Nanobody design against a bacterial abasic site processing protein

Target, a bacterial abasic site processing protein: MCGRFVQLTPPAALAALFGVDPTLSPLPNVPPRYNAAPTQDLMVVRRNPETGRRHLDLLRWGLVPSFAKGPSGGASLINARSETVAEKPTFRAAWRVRRRCIVPADAFYEWKAVDKRRQPFVISRADGSPMSFAGLWDGWKDPGTGQWLRTFTILTCPATERLRPLHERMPVILPDTDISAWLEGEEGAALMRSYPGEALRLTPVSTDVNSVRNEGPNLVEPLAPDEAAAAAALLAPSAV

Starting nanobody, numbered sequentially along the chain: EVQLVESGGGLVQAGGSLRLSCVASGIDFGKNSMAWYRQPPGNERDWVATIIGDIIAYADSVKGRFTVSRDNAKNTLYLQMNSLEPEDTATYYCWDFKNFIWGQGTLVTVSS

The two are predicted to dock like this:
Amino acid sequence: MCGRFVQLTPPAALAALFGVDPTLSPLPNVPPRYNAAPTQDLMVVRRNPETGRRHLDLLRWGLVPSFAKGPSGGASLINARSETVAEKPTFRAAWRVRRRCIVPADAFYEWKAVDKRRQPFVISRADGSPMSFAGLWDGWKDPGTGQWLRTFTILTCPATERLRPLHERMPVILPDTDISAWLEGEEGAALMRSYPGEALRLTPVSTDVNSVRNEGPNLVEPLAPDEAAAAAALLAPSAV
Amino acid sequence: EVQLVESGGGLVQAGGSLRLSCVASGIDFGKNSMAWYRQPPGNERDWVATIIGDIIAYADSVKGRFTVSRDNAKNTLYLQMNSLEPEDTATYYCWDFKNFIWGQGTLVTVSS
């Protein structure tokens, strides 16, 4: 389950990267997130189909379907399997009307389980550029207040060989060349595939990230060389 | 060992200019995504500018006055700071998005 990520690239830089015109609407004013977690409001890129314009918006992580009775189920809908998203009742309506988004992420975390402990690894692009996670969003209107809650889920696929020692699933990461097709095109299903493992960097980090309450740049700091080597060895196959 | 070392800070009068350098060692930073941040005395570290490939973005407070550039042959990221104001007084840091490391910082003091 892809349940933690890093969103450091500032809103103005994301707007430039994704073709969002900041003069047409204000950008979010948010701090960097070194430990982005479910139920938080995080930046996503959406395209308004009526205007054709892209927007950088804050949406809550954990999808609440438009037909939901209340918002409480969203914390369990942080991922959607690409293999079944078009068919699952929870996601099918949003998928059919093409409520696709991009979740920009500088990195994500996955854990290697070792007995009773979990060793976190931060996973990022080899060149340090932001990843474009494929997302699905929906809007739920609170019948009591009349206010809209807009939420998102991250699409997942089978992990590449490189990531499989950590977890069987990974986020759908869109190549830069697929971003327009994802936001604007009619066919999204063919774009939901594994990202090349060789283009990803896996770096062991402090277990401080294990608590969602912790935040700050130390969470992505590389471990000292001896500690990093020991942690990286956890991913190696058994060797002679 | 991978290090970023900032230099070029100093004392300058308001309206003046400085050019900061961030030199990477232990890696070729190539076209890595990089950023400049600054920490005013007694305050949190604030974003200044980011470079991602050919895309450069600036904080509103420095737009039009500061310019980011890089020289890959020298493995160096630059921040050209013009029309400096006392509010620009801070320790300036570079950040490498690939390696998730900070430089040591260089102090800029702008006197009125």

All structures and binding outcomes here were computed, and none was measured.

The first candidate, I52L/F100R, was predicted to be very harmful. In the starting binder, I52 in CDR2 lay against target L17 and P130, and F100 in CDR3 against target L8, V122, S124 and V220. The edited binder could not be placed reliably. Arginine probably suited that largely nonpolar patch poorly, though neither edit was tested alone.

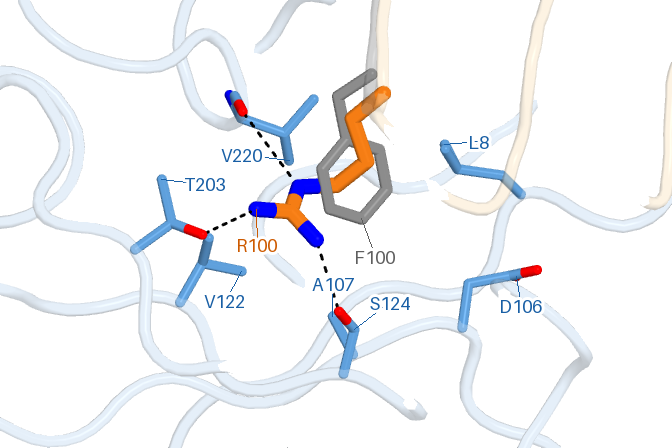
F100R near target L8, D106, A107, V122, S124, T203 and V220, with the old side chain gray, the new one orange and target residues blue. Only one of the repeated predictions is pictured each time, with dashes for its possible hydrogen bonds; a bond that most other predictions lack is treated as absent in the text.

K31G, in CDR1, was expected to give a much stronger binder and became the best design so far. K31 had no steady contact, and G31 only grazed target D127. Binder F97 gained contact with target D106, while binder S33 lost its backbone hydrogen bond to D127. These shifts did not readily explain so large a gain.

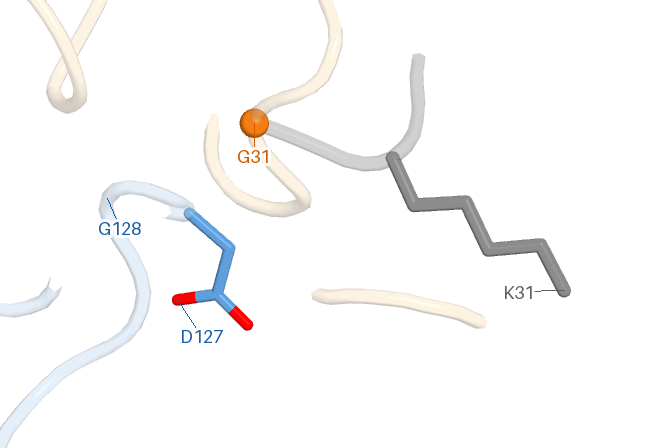
K31G near target D127 and G128, with the old binder overlaid on the new pose.

A57V, in CDR2, was expected to hurt and was dropped. Valine touched target A12 and A13 as alanine had, but binder I52 lost contact with target L17. The added bulk may have shifted the loop in this design.

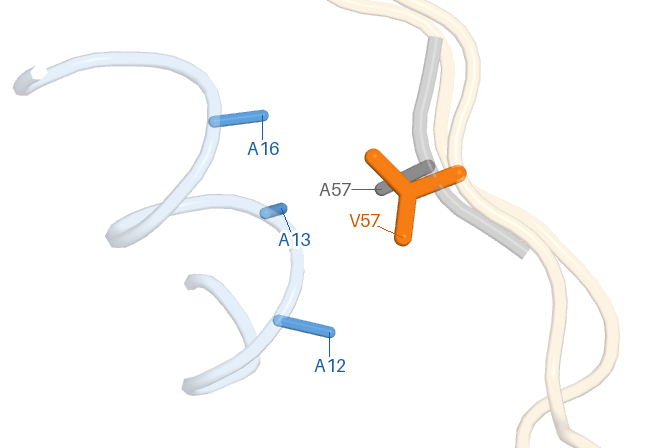
A57V beside target A12, A13 and A16.

The candidate G31K/A57M was expected to be a much weaker binder. No dependable model of the complex emerged. Restoring lysine undid the earlier gain, so any cost of methionine beside target A12 and A13 could not be separated out.

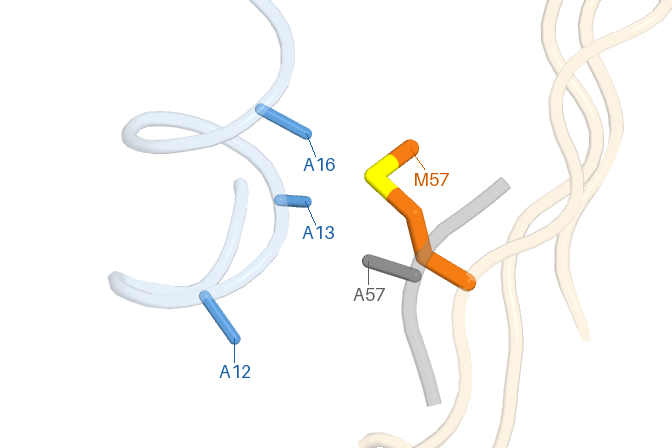
A57M beside target A12, A13 and A16.

T50R/F97T, spanning CDR2 and CDR3, was predicted to be harmful. R50 kept threonine's contact with target A13 and added a hydrogen bond to target T9 and a salt bridge with D106. T97 bonded to the target's G128 backbone but gave up phenylalanine's packing against L8, T9 and D106. The new polar contacts may not have repaid the cost of burying arginine.

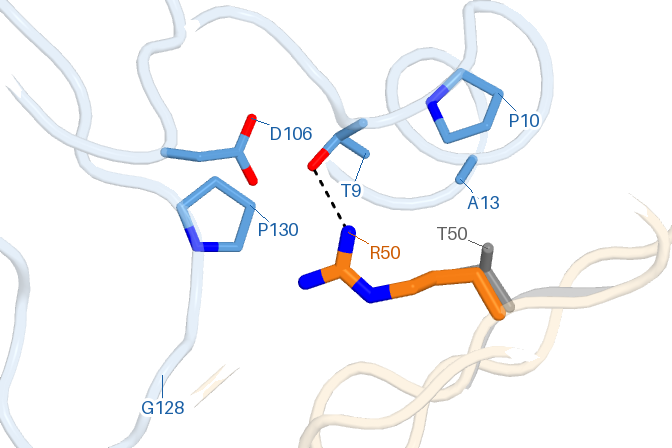
T50R among target T9, P10, A13, D106, G128 and P130.

G53R/K98A was predicted to be helpful, and both edits were kept. Where glycine in CDR2 had no steady partner, R53 formed a salt bridge with target D176 and a hydrogen bond to S129, despite the target's nearby R125. In CDR3, A98 lost lysine's contact with target A126 but still touched D127 and kept the backbone hydrogen bond to R201. Binder S33 regained its backbone bond to D127. Either edit could have supplied the gain.

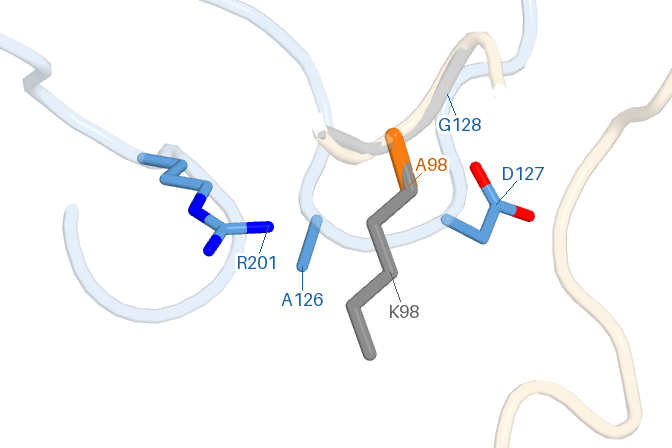
K98A near target A126, D127, G128 and R201.

In CDR3, A98E/N99Y was expected to hurt badly. E98 added a salt bridge with target R201, while Y99 rested against that arginine in place of asparagine's hydrogen bond. Binder S33 lost its backbone-to-backbone bond with target D127, suggesting that the larger pair disturbed the neighboring fit.

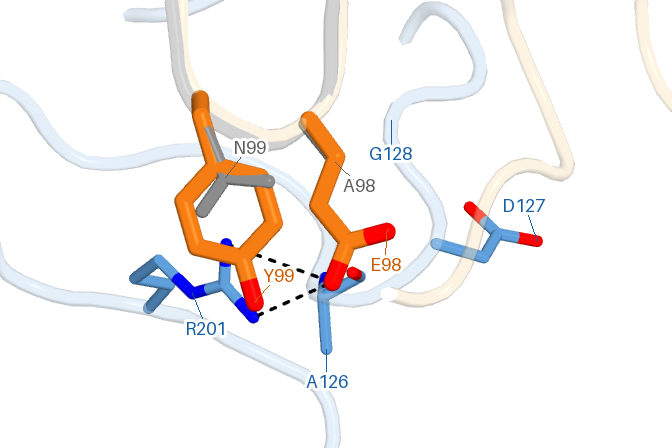
A98E/N99Y near target A126, D127, G128 and R201.

G31Y was predicted to be harmless but no help, so glycine stayed. Tyrosine likewise only brushed target D127, and binder F100 lost contact with target V122. Since a bulky residue served about as well, the earlier gain probably came from removing lysine rather than from glycine's flexibility.

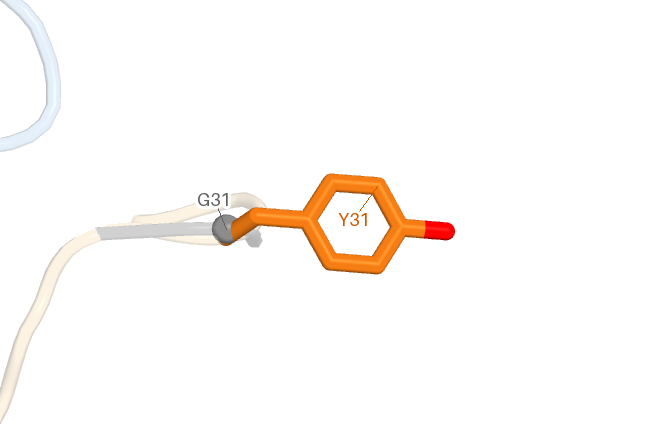
G31Y, with no target residue close enough to draw.

With S33I/F100W, the candidate was expected to be a far weaker binder. S33 in CDR1 had bonded to the target's D127 backbone, and F100 had lain against target V122, S124 and V220. The new binding position was uncertain, so crowding at either site remained only a possible cause.

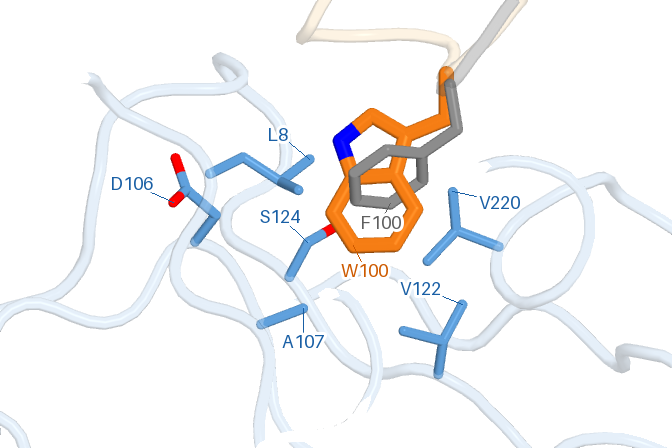
F100W near target L8, D106, A107, V122, S124 and V220.

F97N/N99H was expected to help and became the best design so far. F97 had simply rested on target G128, whereas N97 hydrogen bonded to both its backbone and target D106, apparently suiting this polar spot. H99 traded a hydrogen bond to target R201 for packing, and binder F100 gained contact with target A107. The share of each edit was unknown.

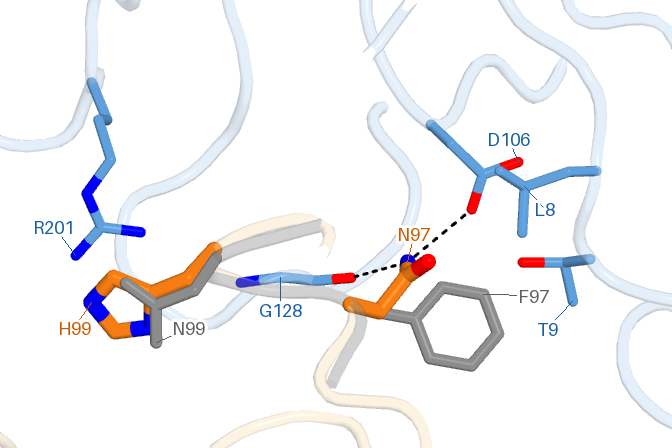
F97N/N99H near target L8, T9, D106, G128 and R201.

N32L, in CDR1, was expected to make little difference and was not kept. Asparagine had skimmed target A126 and D127. Leucine sat against D127, but an acidic residue presumably offered a nonpolar side chain little reward.

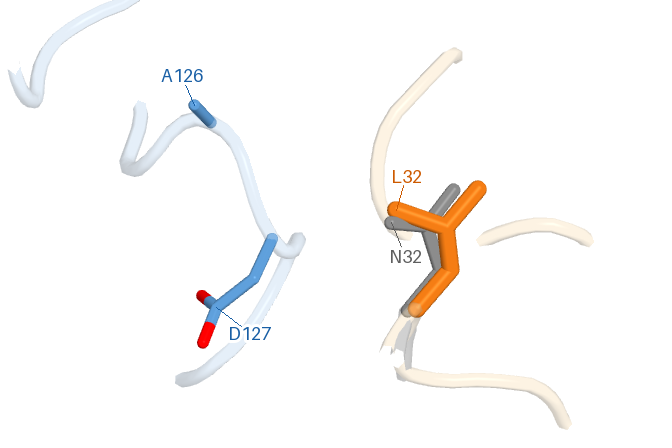
N32L beside target A126 and D127.

The pair A57F/H99E was predicted to be very harmful. F57 reached beyond target A13 to A16 and L17, and E99 replaced histidine's packing with a salt bridge to target R201. However, binder T50, I52 and I55 lost contacts with target A13, S129 and A16, respectively. The ring may have displaced its CDR2 neighbors, though glutamate could also have contributed.

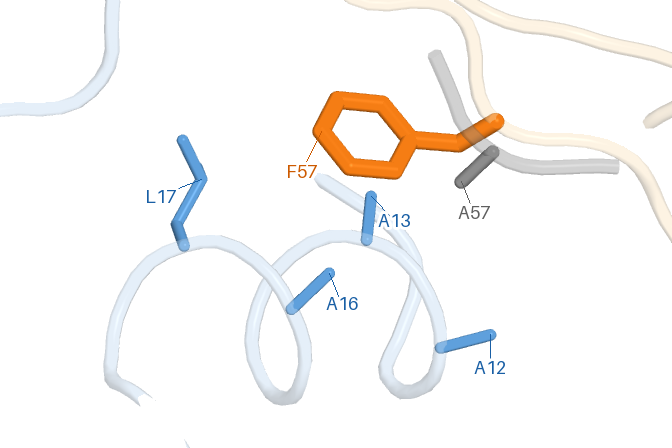
A57F beside target A12, A13, A16 and L17.

S33A was predicted to be harmless, with no gain, and serine was retained. Alanine lost the hydrogen bonds to the target's G128 and S129 backbone but kept the backbone bond to D127 and the packing against G128. The hydroxyl therefore seemed dispensable.

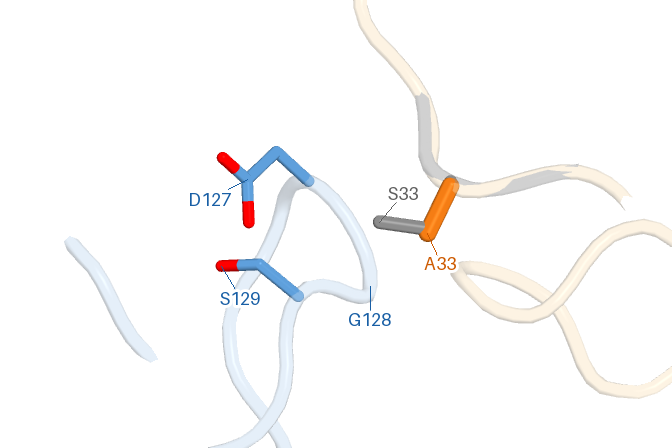
S33A beside target D127, G128 and S129.

A57V, tried again on the best design so far, was expected to be neutral and was left out. Valine added target A12 to alanine's contact with A13. Binder I55 moved from target A16 to L17, and binder I52 lost target S129 but this time kept L17. The cost of valine apparently depended on the surrounding design.

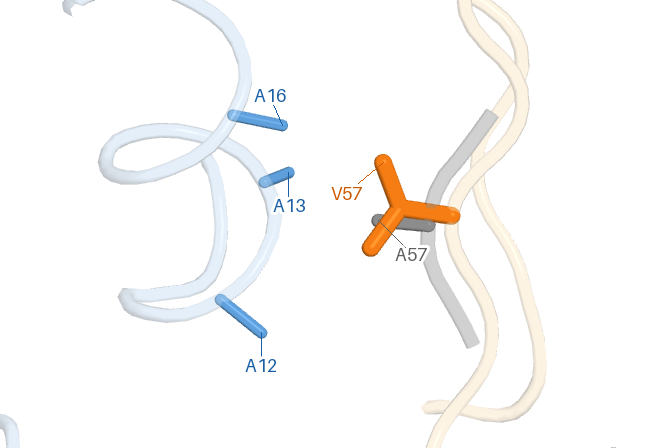
A57V near target A12, A13 and A16.

On its own, S33I was expected to hurt greatly. Isoleucine kept the backbone bond to target D127 but pressed against G128 and S129 without serine's hydrogen bonds, and binder I52 lost target S129 and P130. Because alanine had shed the same bonds harmlessly, branched bulk was the likelier cause.

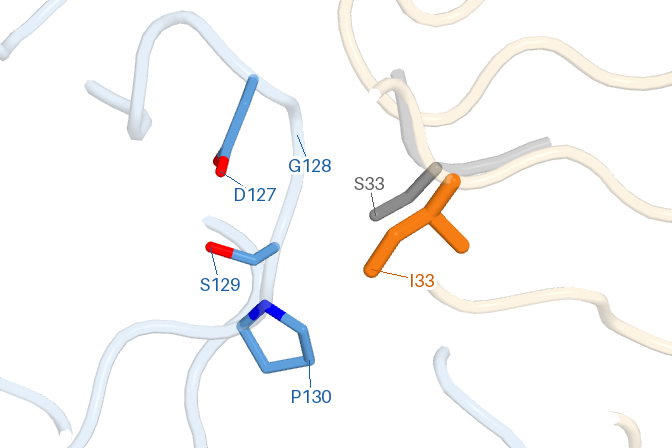
S33I beside target D127, G128, S129 and P130.

The best design overall, confidently modelled and expected to be a much stronger binder than the start, carried K31G/G53R/F97N/K98A/N99H: EVQLVESGGGLVQAGGSLRLSCVASGIDFGGNSMAWYRQPPGNERDWVATIIRDIIAYADSVKGRFTVSRDNAKNTLYLQMNSLEPEDTATYYCWDNAHFIWGQGTLVTVSS

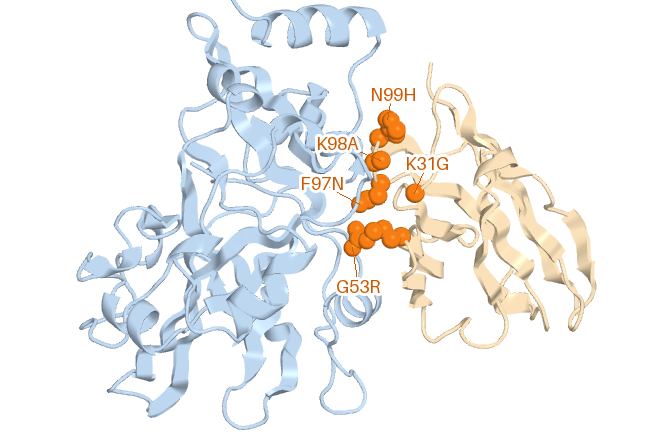
The final complex, with the target pale blue, the binder pale orange and side chains that differ from the start as orange spheres.

Against this target, the predictions favored nonpolar packing on either side of a polar center. Binder W47, T50, I52, I55 and A57 covered target P10, A12, A13, A16 and L17, while binder F100 lay against target A107, V122, S124 and V220, and binder I101 against target P222. Around the target's D127 to S129 loop, they favored a small side chain at binder position 33, R53 (reaching target D176) together with A98, and N97 (bonding to target D106) together with H99.

They disfavored lysine at binder position 31, isoleucine at 33, and both pairs that replaced F100. Nothing larger than alanine helped at 57. Added salt bridges were no guarantee, as the candidates that formed them with target D106 or R201 were all expected to be weaker binders.